# Substitutions in a helical minibinder against a bacterial Knr4/Smi1-like protein

A tyrosine at the very end of the target chain marked this binding site, which also included acidic side chains, loop leucines and an arginine on a helix. The target was a bacterial Knr4/Smi1-like domain-containing protein, and its partner was a 94-residue minibinder. All structures and binding outcomes described here were computed rather than measured.

Target sequence: MPNIEDLKEKYKAYYDLDSGSKEALKAIERKLVIELPLDFKEIALFYNGGLIGGISHHAISNEANSLNIVDETLRLRKSISLASEYIVLAEPPESIIVLDVSNIPAVIWCDSIDAENINTKKFDTPPDSWESYASFFSYLLGREESGDY

Starting binder sequence: SEEFEELDDEEAAEAVQEMEDLAEEAAEDHLEFEEAAGGKNKHLLKQIKKAIDNFEEAIEAFKKSGNTLEAASSVKRQGQEAINNVKKEYRKLQ

Predicted complex (target, then binder):
């Protein structure tokens, strides 16, 4: 698992740090009825969503007037029956990125037409995946460094 | 069933107008941020521009072949997220 302090320093090279809140994270857990992984919570103290690695991520907040992981997760739970252990991190063009808070791989980035297969993780074509949120975040920082996206 | 609902001509035109209003807002915010950055934040400005360009391409794709409520909603979310990103980064300069 990548060192969180190293990830924070790499992130600072490209973007200003966000002010995170443990109270906001608790509100997210209550509204989604989940327990967020430790590495996600540590990164969320300096990164509240937004642009990274050429991807626009939903805000890591619970505010009703924003495109945020709470509202967008609840929308997908309703519209495609996304299982309760998933949260929706981002919806890039024609794809979806989800975090499984309980199982491995923790992060899955799949084509939108494969979204129905997320719950079982049984895909016809294996999607990109990461064992942890921290390793996914490290991958996104690698995209910033290379400029290849 | 709601995801597959087709928009009639009037609804589609209204959706396109909303998308174009969002694009105008994104462009104005991007210009304001660029001026405030004063030559700094080149990487961030590049990423913001790319996101706005992608959003404008999504609008054009919708005009050509989009016809559902979900397709329109998806493009509008992309635009709103581009705007949110610019405003967030602009606030960090303050």
């Amino acid at each position: 698992m990548p060192n969180i302090e190293d990830l924070k320093e790499k992130y600072k090279a490209y973007y200003d740090l966000d002010s995170g809140s443990k109270e906001a994270l608790k509100a997210i857990e209550r509204k989604l009825v989940i327990e967020l992984p430790l590495d996600f919570k540590e990164i969320a103290l300096f990164y509240n969503g937004g642009l990274i690695g050429g991807i626009s991520h939903h805000a890591i907040s619970n505010e009703a007037n924003s495109l945020n992981i709470v509202d967008e997760t609840l929308r997908l739970r309703k519209s495609i029956s996304l299982a309760s252990e998933y949260i929706v991190l981002a919806e890039p063009p024609e794809s979806i990125i989800v975090l499984d808070v309980s199982n491995i791989p923790a992060v899955i980035w799949c084509d939108s037409i494969d979204a129905e297969n997320i719950n079982t993780k049984k895909f016809d074509t294996p999607p990109d995946s990461w064992e942890s949120y921290a390793s996914f975040f490290s991958y996104l920082l690698g995209r910033e460094e290379s400029g290849d996206y | 069933s709601e995801e597959f609902e087709e928009l009639d001509d009037e609804e589609a035109a209204e959706a396109v107008q909303e998308m174009e209003d969002l694009a105008e807002e994104a462009a104005e915010d991007h210009l304001e941020f660029e001026e405030a950055a004063g030559g700094k934040n080149k990487h961030l400005l590049k990423q913001i521009k790319k996101a706005i360009d992608n959003f404008e391409e999504a609008i054009e794709a919708f005009k050509k072949s989009g016809n559902t409520l979900e397709a329109a909603s998806s493009v509008k979310r992309q635009g709103q997220e581009a705007i949110n990103n610019v405003k967030k980064e602009y606030r960090k300069l303050q």

Initially, binder helix 2 met target Y14, Y15, E144 and the terminal Y149, while helix 3 ran from target R75 and L67 past H58 and S56 to D16 and D18. Each new design was made from the working design, the best so far, and ranked against it for predicted binding. Substitutions were carried forward only when the design ranked higher.

## 1. D21E, E70L and S73N

Binder D21 in helix 1 and S73 in helix 3 had no lasting target contact, while E70 in helix 3 grazed target R75. With all three replaced, the design ranked higher and became the working design.

Binder L70 packed against target S112, and N73 brushed target R75. The pose shifted, giving binder E3 a salt bridge to target R75 and a backbone hydrogen bond to S79, and setting binder F4 against target I80. Some contacts with target G49, L51 and Y149 were lost. Exchanging a carboxylate for leucine may have favored this arrangement, although no substitution was tested alone.

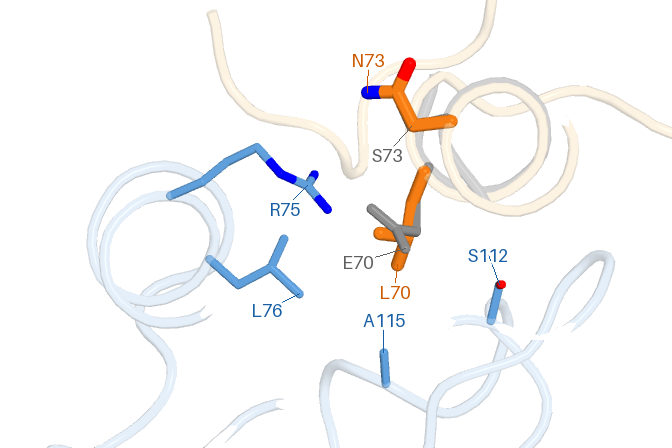
E70L and S73N near target R75 and S112, with the old binder laid onto the new pose, old side chains gray, new ones orange and target residues blue. In every panel, a dashed line is a polar contact in that particular model; a bond that most other predictions lack is treated as absent in the text.

## 2. A13E and E81A

Binder A13 in helix 1 made no stable target contact. Binder E81 in helix 3 lay against target S56, H58 and L67 and hydrogen-bonded to H58. The double substitution ranked far lower.

Binder A81 only skimmed target S56 and L67, and the binder's N-terminal loop lost contacts with target S79, A115 and E116. The shorter side chain, the added charge in helix 1 or their combination could have been responsible.

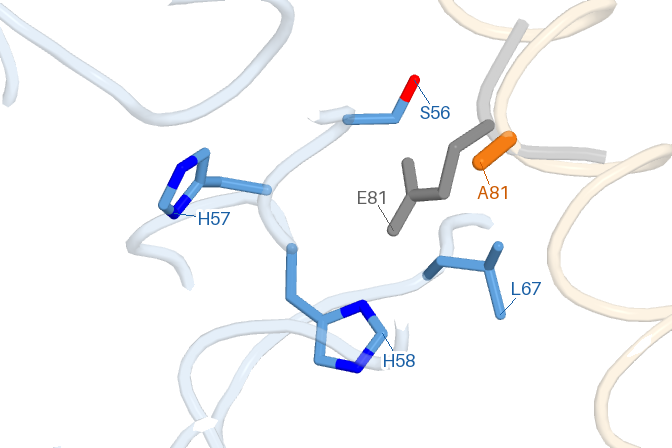
E81A beside target S56, H57, H58 and L67.

## 3. Q47Y

In helix 2, binder Q47 rested on target E144 and hydrogen-bonded to Y149. Tyrosine here ranked far lower, and the complex could not be modelled reliably. The rigid ring was probably too large for a space that suited a slender, flexible amide.

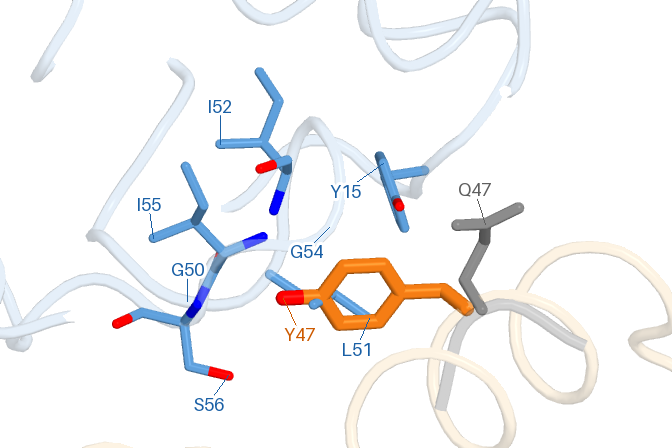
Q47Y laid onto the earlier pose, near target Y15, L51 and S56.

## 4. H43L and R77Q

Binder H43 in helix 2 touched target Y14 and hydrogen-bonded to E144. Binder R77 in helix 3 lay against target H58, L67, E91 and the like-charged R75, and formed a salt bridge with E72. Replacing both gave a design that ranked far lower.

Binder L43 retained only target Y14, while binder Q77 hydrogen-bonded to target E72 and R75. Relief of the repulsion between arginines may not have repaid the lost salt bridge, but the two substitutions could not be judged separately.

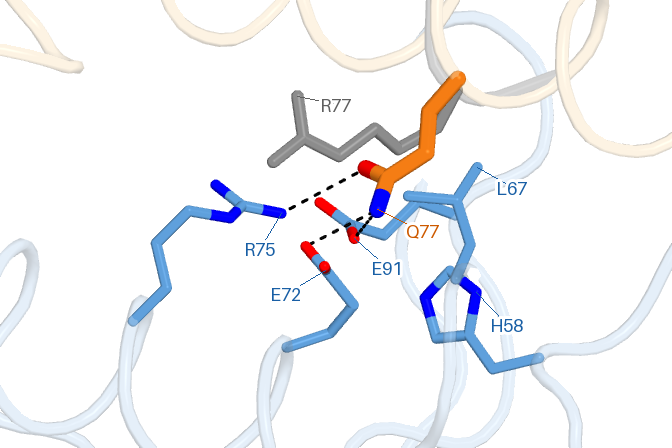
R77Q among target H58, L67, E72, R75 and E91.

## 5. E3L, S74T and N85D

Binder E3 linked the N-terminal loop to target R75 and S79. In helix 3, binder S74 hydrogen-bonded to the backbone of target P92 and E94, and binder N85 to target S56. This design ranked far lower and had no dependable pose.

Leucine could not form the salt bridge, threonine added bulk near the target backbone, and aspartate brought negative charge to an acidic site. Any of these might have contributed.

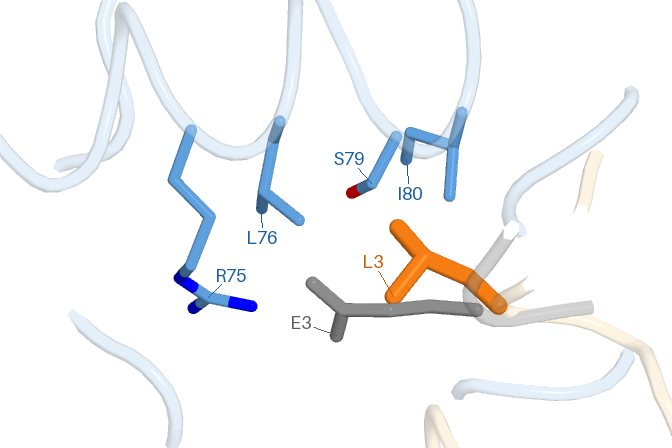
E3L laid onto the earlier pose, beside target R75, L76, S79 and I80.

## 6. N85A

Binder N85, the hydrogen-bond partner of target S56, was changed on its own. The alanine variant ranked far lower.

Binder A85 packed against target L51, but the bond to S56 disappeared, as did more distant bonds to the backbone of target S79 and G147. The amide probably helped position helix 3 in a way that a small nonpolar contact could not.

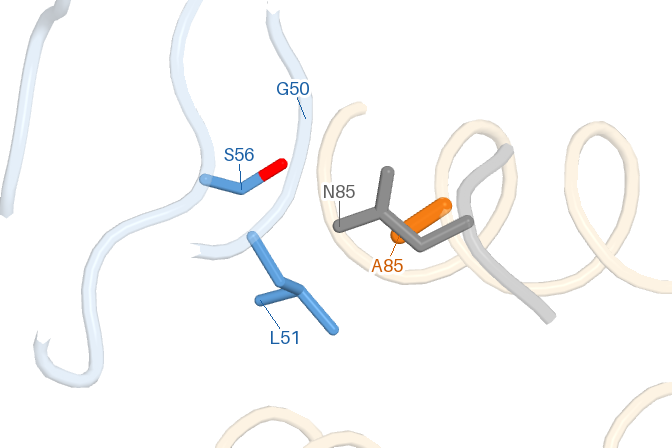
N85A with target G50, L51 and S56.

## 7. L44I

Binder L44 in helix 2 leaned on target Y15. Isoleucine ranked higher and was carried forward.

The new residue met the same tyrosine, so the contacts did not explain the gain. Branching nearer the backbone may have given a better fit to the ring.

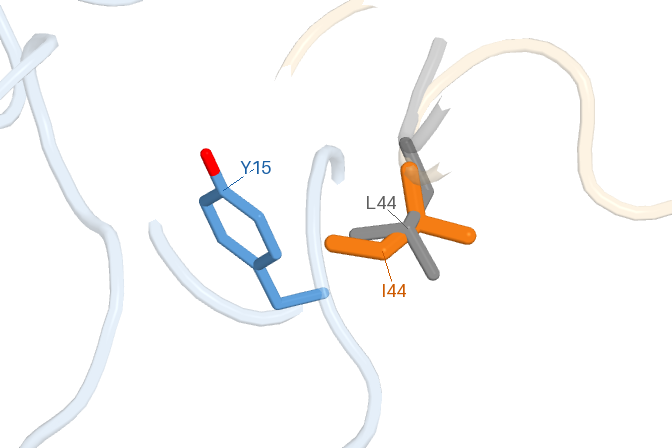
L44I next to target Y15.

## 8. F62G, L70Y and N73E

Binder F62 in helix 2 lightly touched target E94, binder L70 sat against target S112, and binder N73 grazed target R75. Together, the substitutions ranked far lower, leaving the binder's placement uncertain.

Glycine could have destabilized helix 2, and tyrosine could have crowded the surface around target S112. Neither effect was separable from that of the new glutamate.

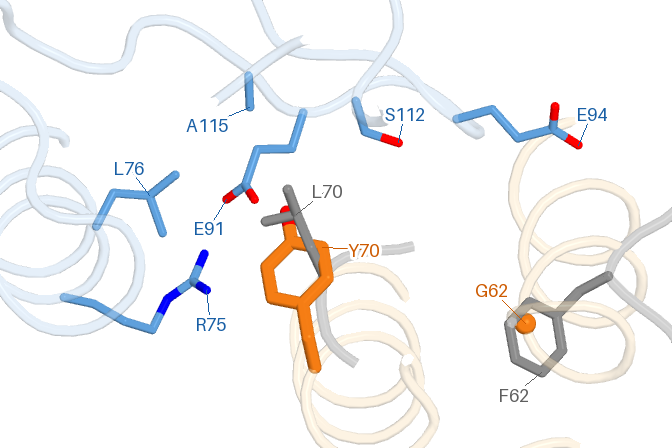
L70Y and F62G with target R75, E94, S112 and A115.

## 9. K50M, A58I and R77W

In helix 2, binder K50 hydrogen-bonded to the backbone of target G147 and lay along Y149, while binder A58 met target P93. Binder R77 paired with target E72. The design ranked far lower, and no reliable pose emerged.

Methionine lacked the donor group of lysine, tryptophan lacked the charge of arginine, and isoleucine needed more room than alanine. Lost polar bonds and crowding were both plausible causes.

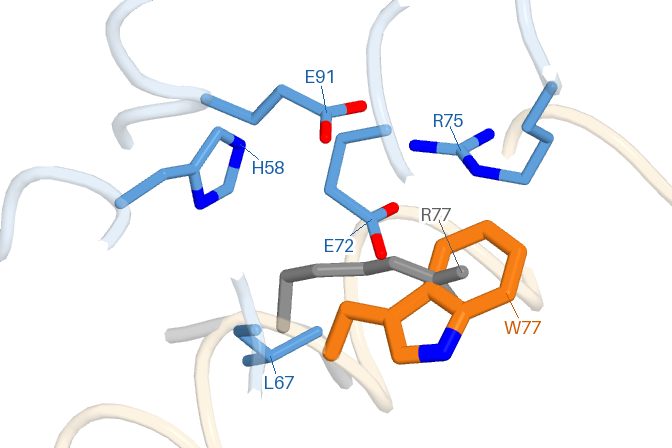
R77W among target H58, L67, E72, R75 and E91.

## 10. E2Y and L45V

Binder E2 in the N-terminal loop shared a backbone hydrogen bond with target S79, whereas binder L45 in helix 2 had no persistent target contact. This pair ranked higher, and both substitutions entered the working design.

Binder Y2 kept the bond and also packed against target S79, and binder H43 gained packing with target E144. The benefit might have come from the loop, from a subtle adjustment of helix 2 around the valine, or from both.

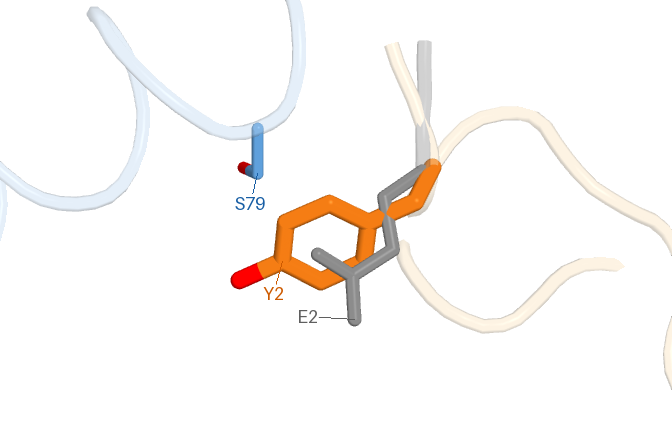
E2Y beside target S79.

## 11. A58L, F62R and R77K

Binder A58 and F62 faced target P93 and E94, respectively, and binder R77 contacted target L67, E72 and R75. Changing all three produced a far lower rank and no trustworthy model of the complex.

Leucine may have been too bulky beside the proline, and losing phenylalanine may have disturbed the binder's fold. Lysine preserved the positive charge but lacked the reach and flat guanidinium group of arginine. Their individual effects remained unresolved.

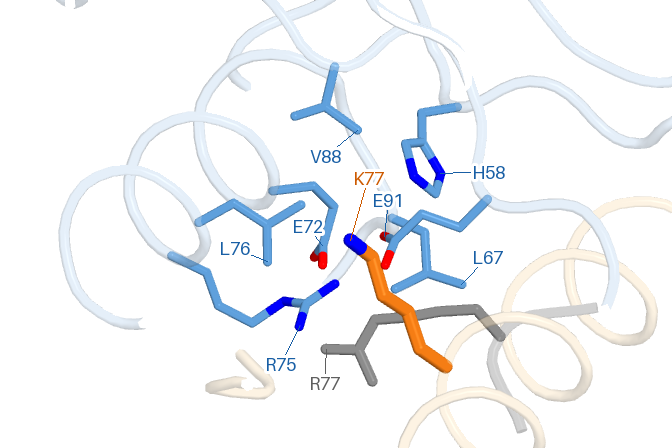
R77K laid onto the earlier pose, near target L67, E72, R75 and E91.

## 12. Q78H

Binder Q78 in helix 3 hydrogen-bonded to the backbone of target S56 and E91 and nestled against E91, P92 and P93. With histidine, the design ranked lower.

Binder H78 retained only the contact with target P93, and binder S74 lost its packing against target E91. The ring apparently could not bridge two target loops as the glutamine amide had.

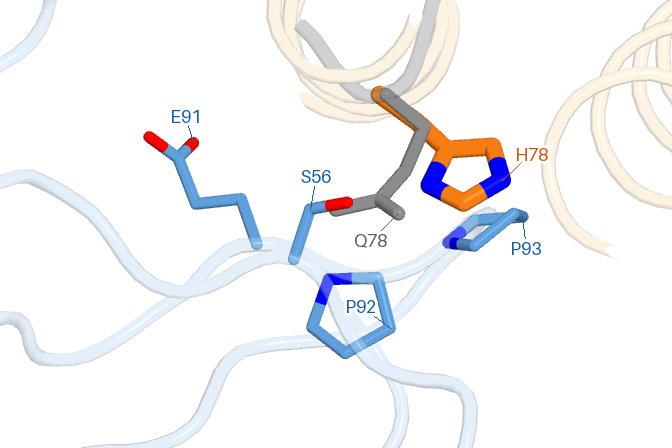
Q78H with target S56, E91, P92 and P93.

## 13. Y2H

Binder Y2 lay against target S79 and bonded to it through the backbone. Histidine ranked about the same, so tyrosine stayed in the working design.

Binder H2 made only glancing contact with target S79. This suggested that neither the tyrosine packing nor this particular backbone bond was essential.

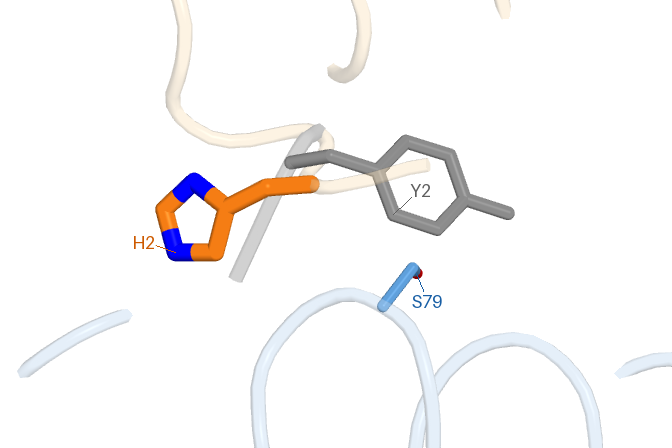
Y2H beside target S79.

## 14. F4L and E81K

Binder F4 in the N-terminal loop covered target I80, A115 and E116. Binder E81 touched target S56 and L67 and hydrogen-bonded to H58. The resulting design ranked far lower.

Binder L4 no longer reached target A115. Binder K81 bonded to target H58 and the backbone of H57 and L67, but binder R77 came away from target L67. Reduced packing in the loop, or a new positive charge near binder R77, may have outweighed the added hydrogen bonds.

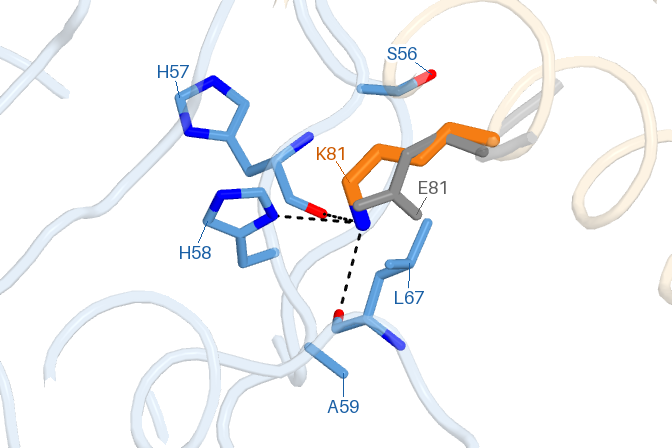
E81K among target S56, H57, H58 and L67.

## 15. H43N and E81A

Binder H43 contacted target Y14, Y15 and E144, and binder E81 contacted target S56, H58 and L67. Substituting both left the rank essentially unchanged, and neither substitution was kept.

Binder N43 merely brushed target A13 and Y14, and binder A81 skimmed target S56 and L67. New packing between binder A51 and target L51 may have compensated. The original side chains appeared dispensable in this setting, which cautioned against blaming E81A alone for design 2.

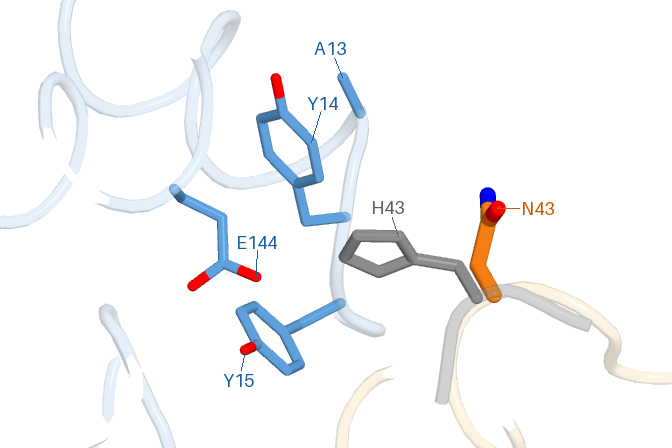
H43N near target A13, Y14, Y15 and E144.

## 16. Q78R

Arginine replaced binder Q78, which bridged the backbone of target S56 and E91 beside P92 and P93. The variant ranked far lower and could not be placed on the target with confidence. As with histidine, the likely problem was a poor match to the backbone groups, here compounded by greater length and a charge.

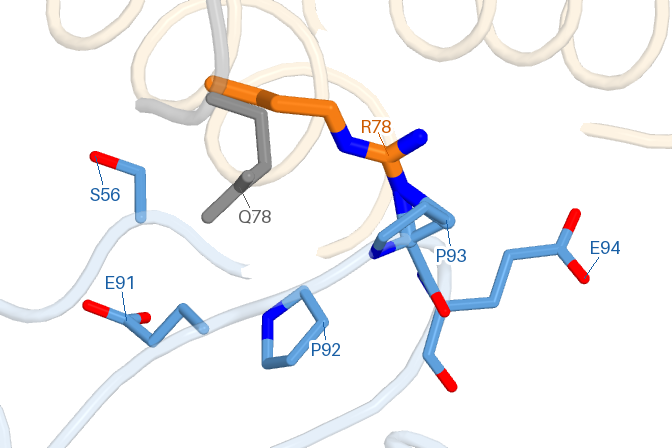
Q78R laid onto the earlier pose, with target S56 and E91 to E94.

## 17. L70M

Binder L70 in helix 3 rested against target S112. Methionine at this position ranked far lower.

It still met target S112, but binder Y2 and E3 lost their backbone bonds to target S79, while binder K88 and K92 gained bonds to the backbone of target G49 and D16. This partly restored the starting contact pattern, suggesting that the branched shape of leucine helped seat the N-terminal loop.

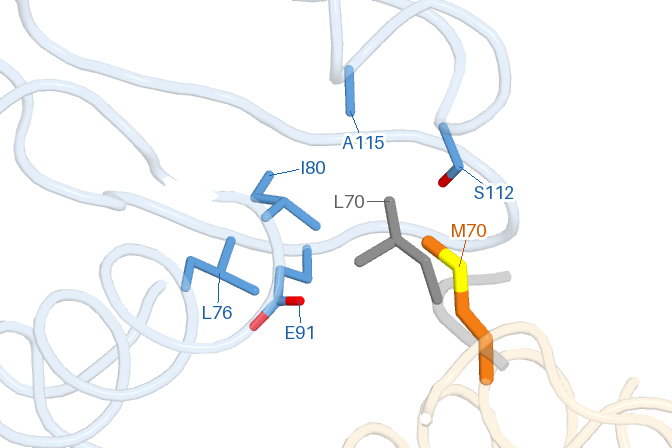
L70M among target L76, I80, E91, S112 and A115.

## 18. F62A

Binder F62 in helix 2 had only marginal contact with target E94. Shortening it to alanine gave a far lower rank and no credible pose.

So slight a contact did not account for the loss. The ring more likely supported the binder's own helical packing, consistent with the designs that placed glycine or arginine here.

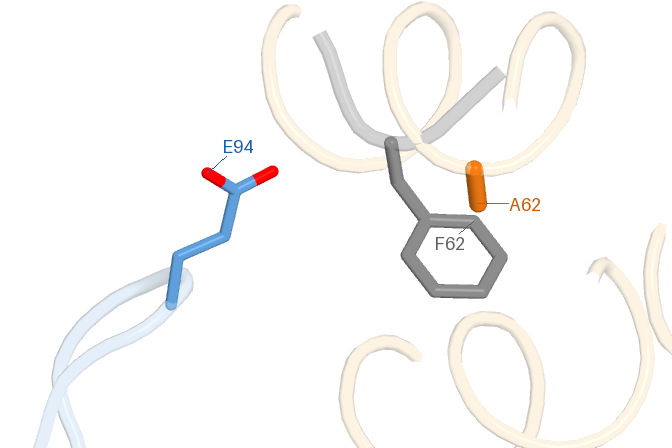
F62A near target E94.

## The final design and what the target favored

Design 10 was the best overall and ranked far higher than the start, with a confidently predicted interface. It carried E2Y, D21E, L44I, L45V, E70L and S73N.

Final binder sequence: SYEFEELDDEEAAEAVQEMEELAEEAAEDHLEFEEAAGGKNKHIVKQIKKAIDNFEEAIEAFKKSGNTLLAANSVKRQGQEAINNVKKEYRKLQ

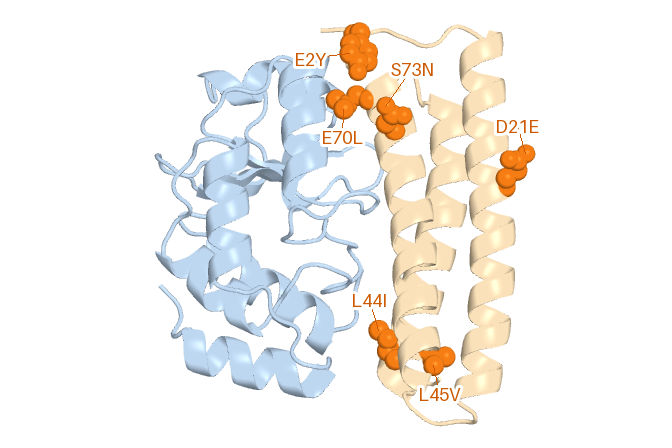
The final complex, with the target pale blue, the binder pale orange and side chains that differ from the start shown as orange spheres.

The predictions favored neutral amides along binder helix 3: Q78 to bridge the backbone of target S56 and E91, and binder N85 to bond with target S56. They also favored particular branched hydrophobic residues, with binder L70 against target S112 and binder I44 against target Y15, and a phenylalanine at binder position 62, probably for the fold. Single substitutions supported each of these preferences, as well as glutamine over tyrosine at binder position 47, by target Y149.

Other preferences rested only on combined substitutions and were less certain. These were binder R77 and E3 for salt bridges to target E72 and R75, binder F4 over target I80 and A115, binder K50 at the target's C-terminus, and the small binder residues A58 and S74 along the target's E91 to E94 loop. Binder position 2 tolerated histidine, and positions 43 and 81 tolerated asparagine and alanine together.

The predictions argued against bulkier side chains at binder positions 47 and 78, against removing the amide at 85 or the ring at 62, and against treating similar hydrophobic residues as interchangeable at 70.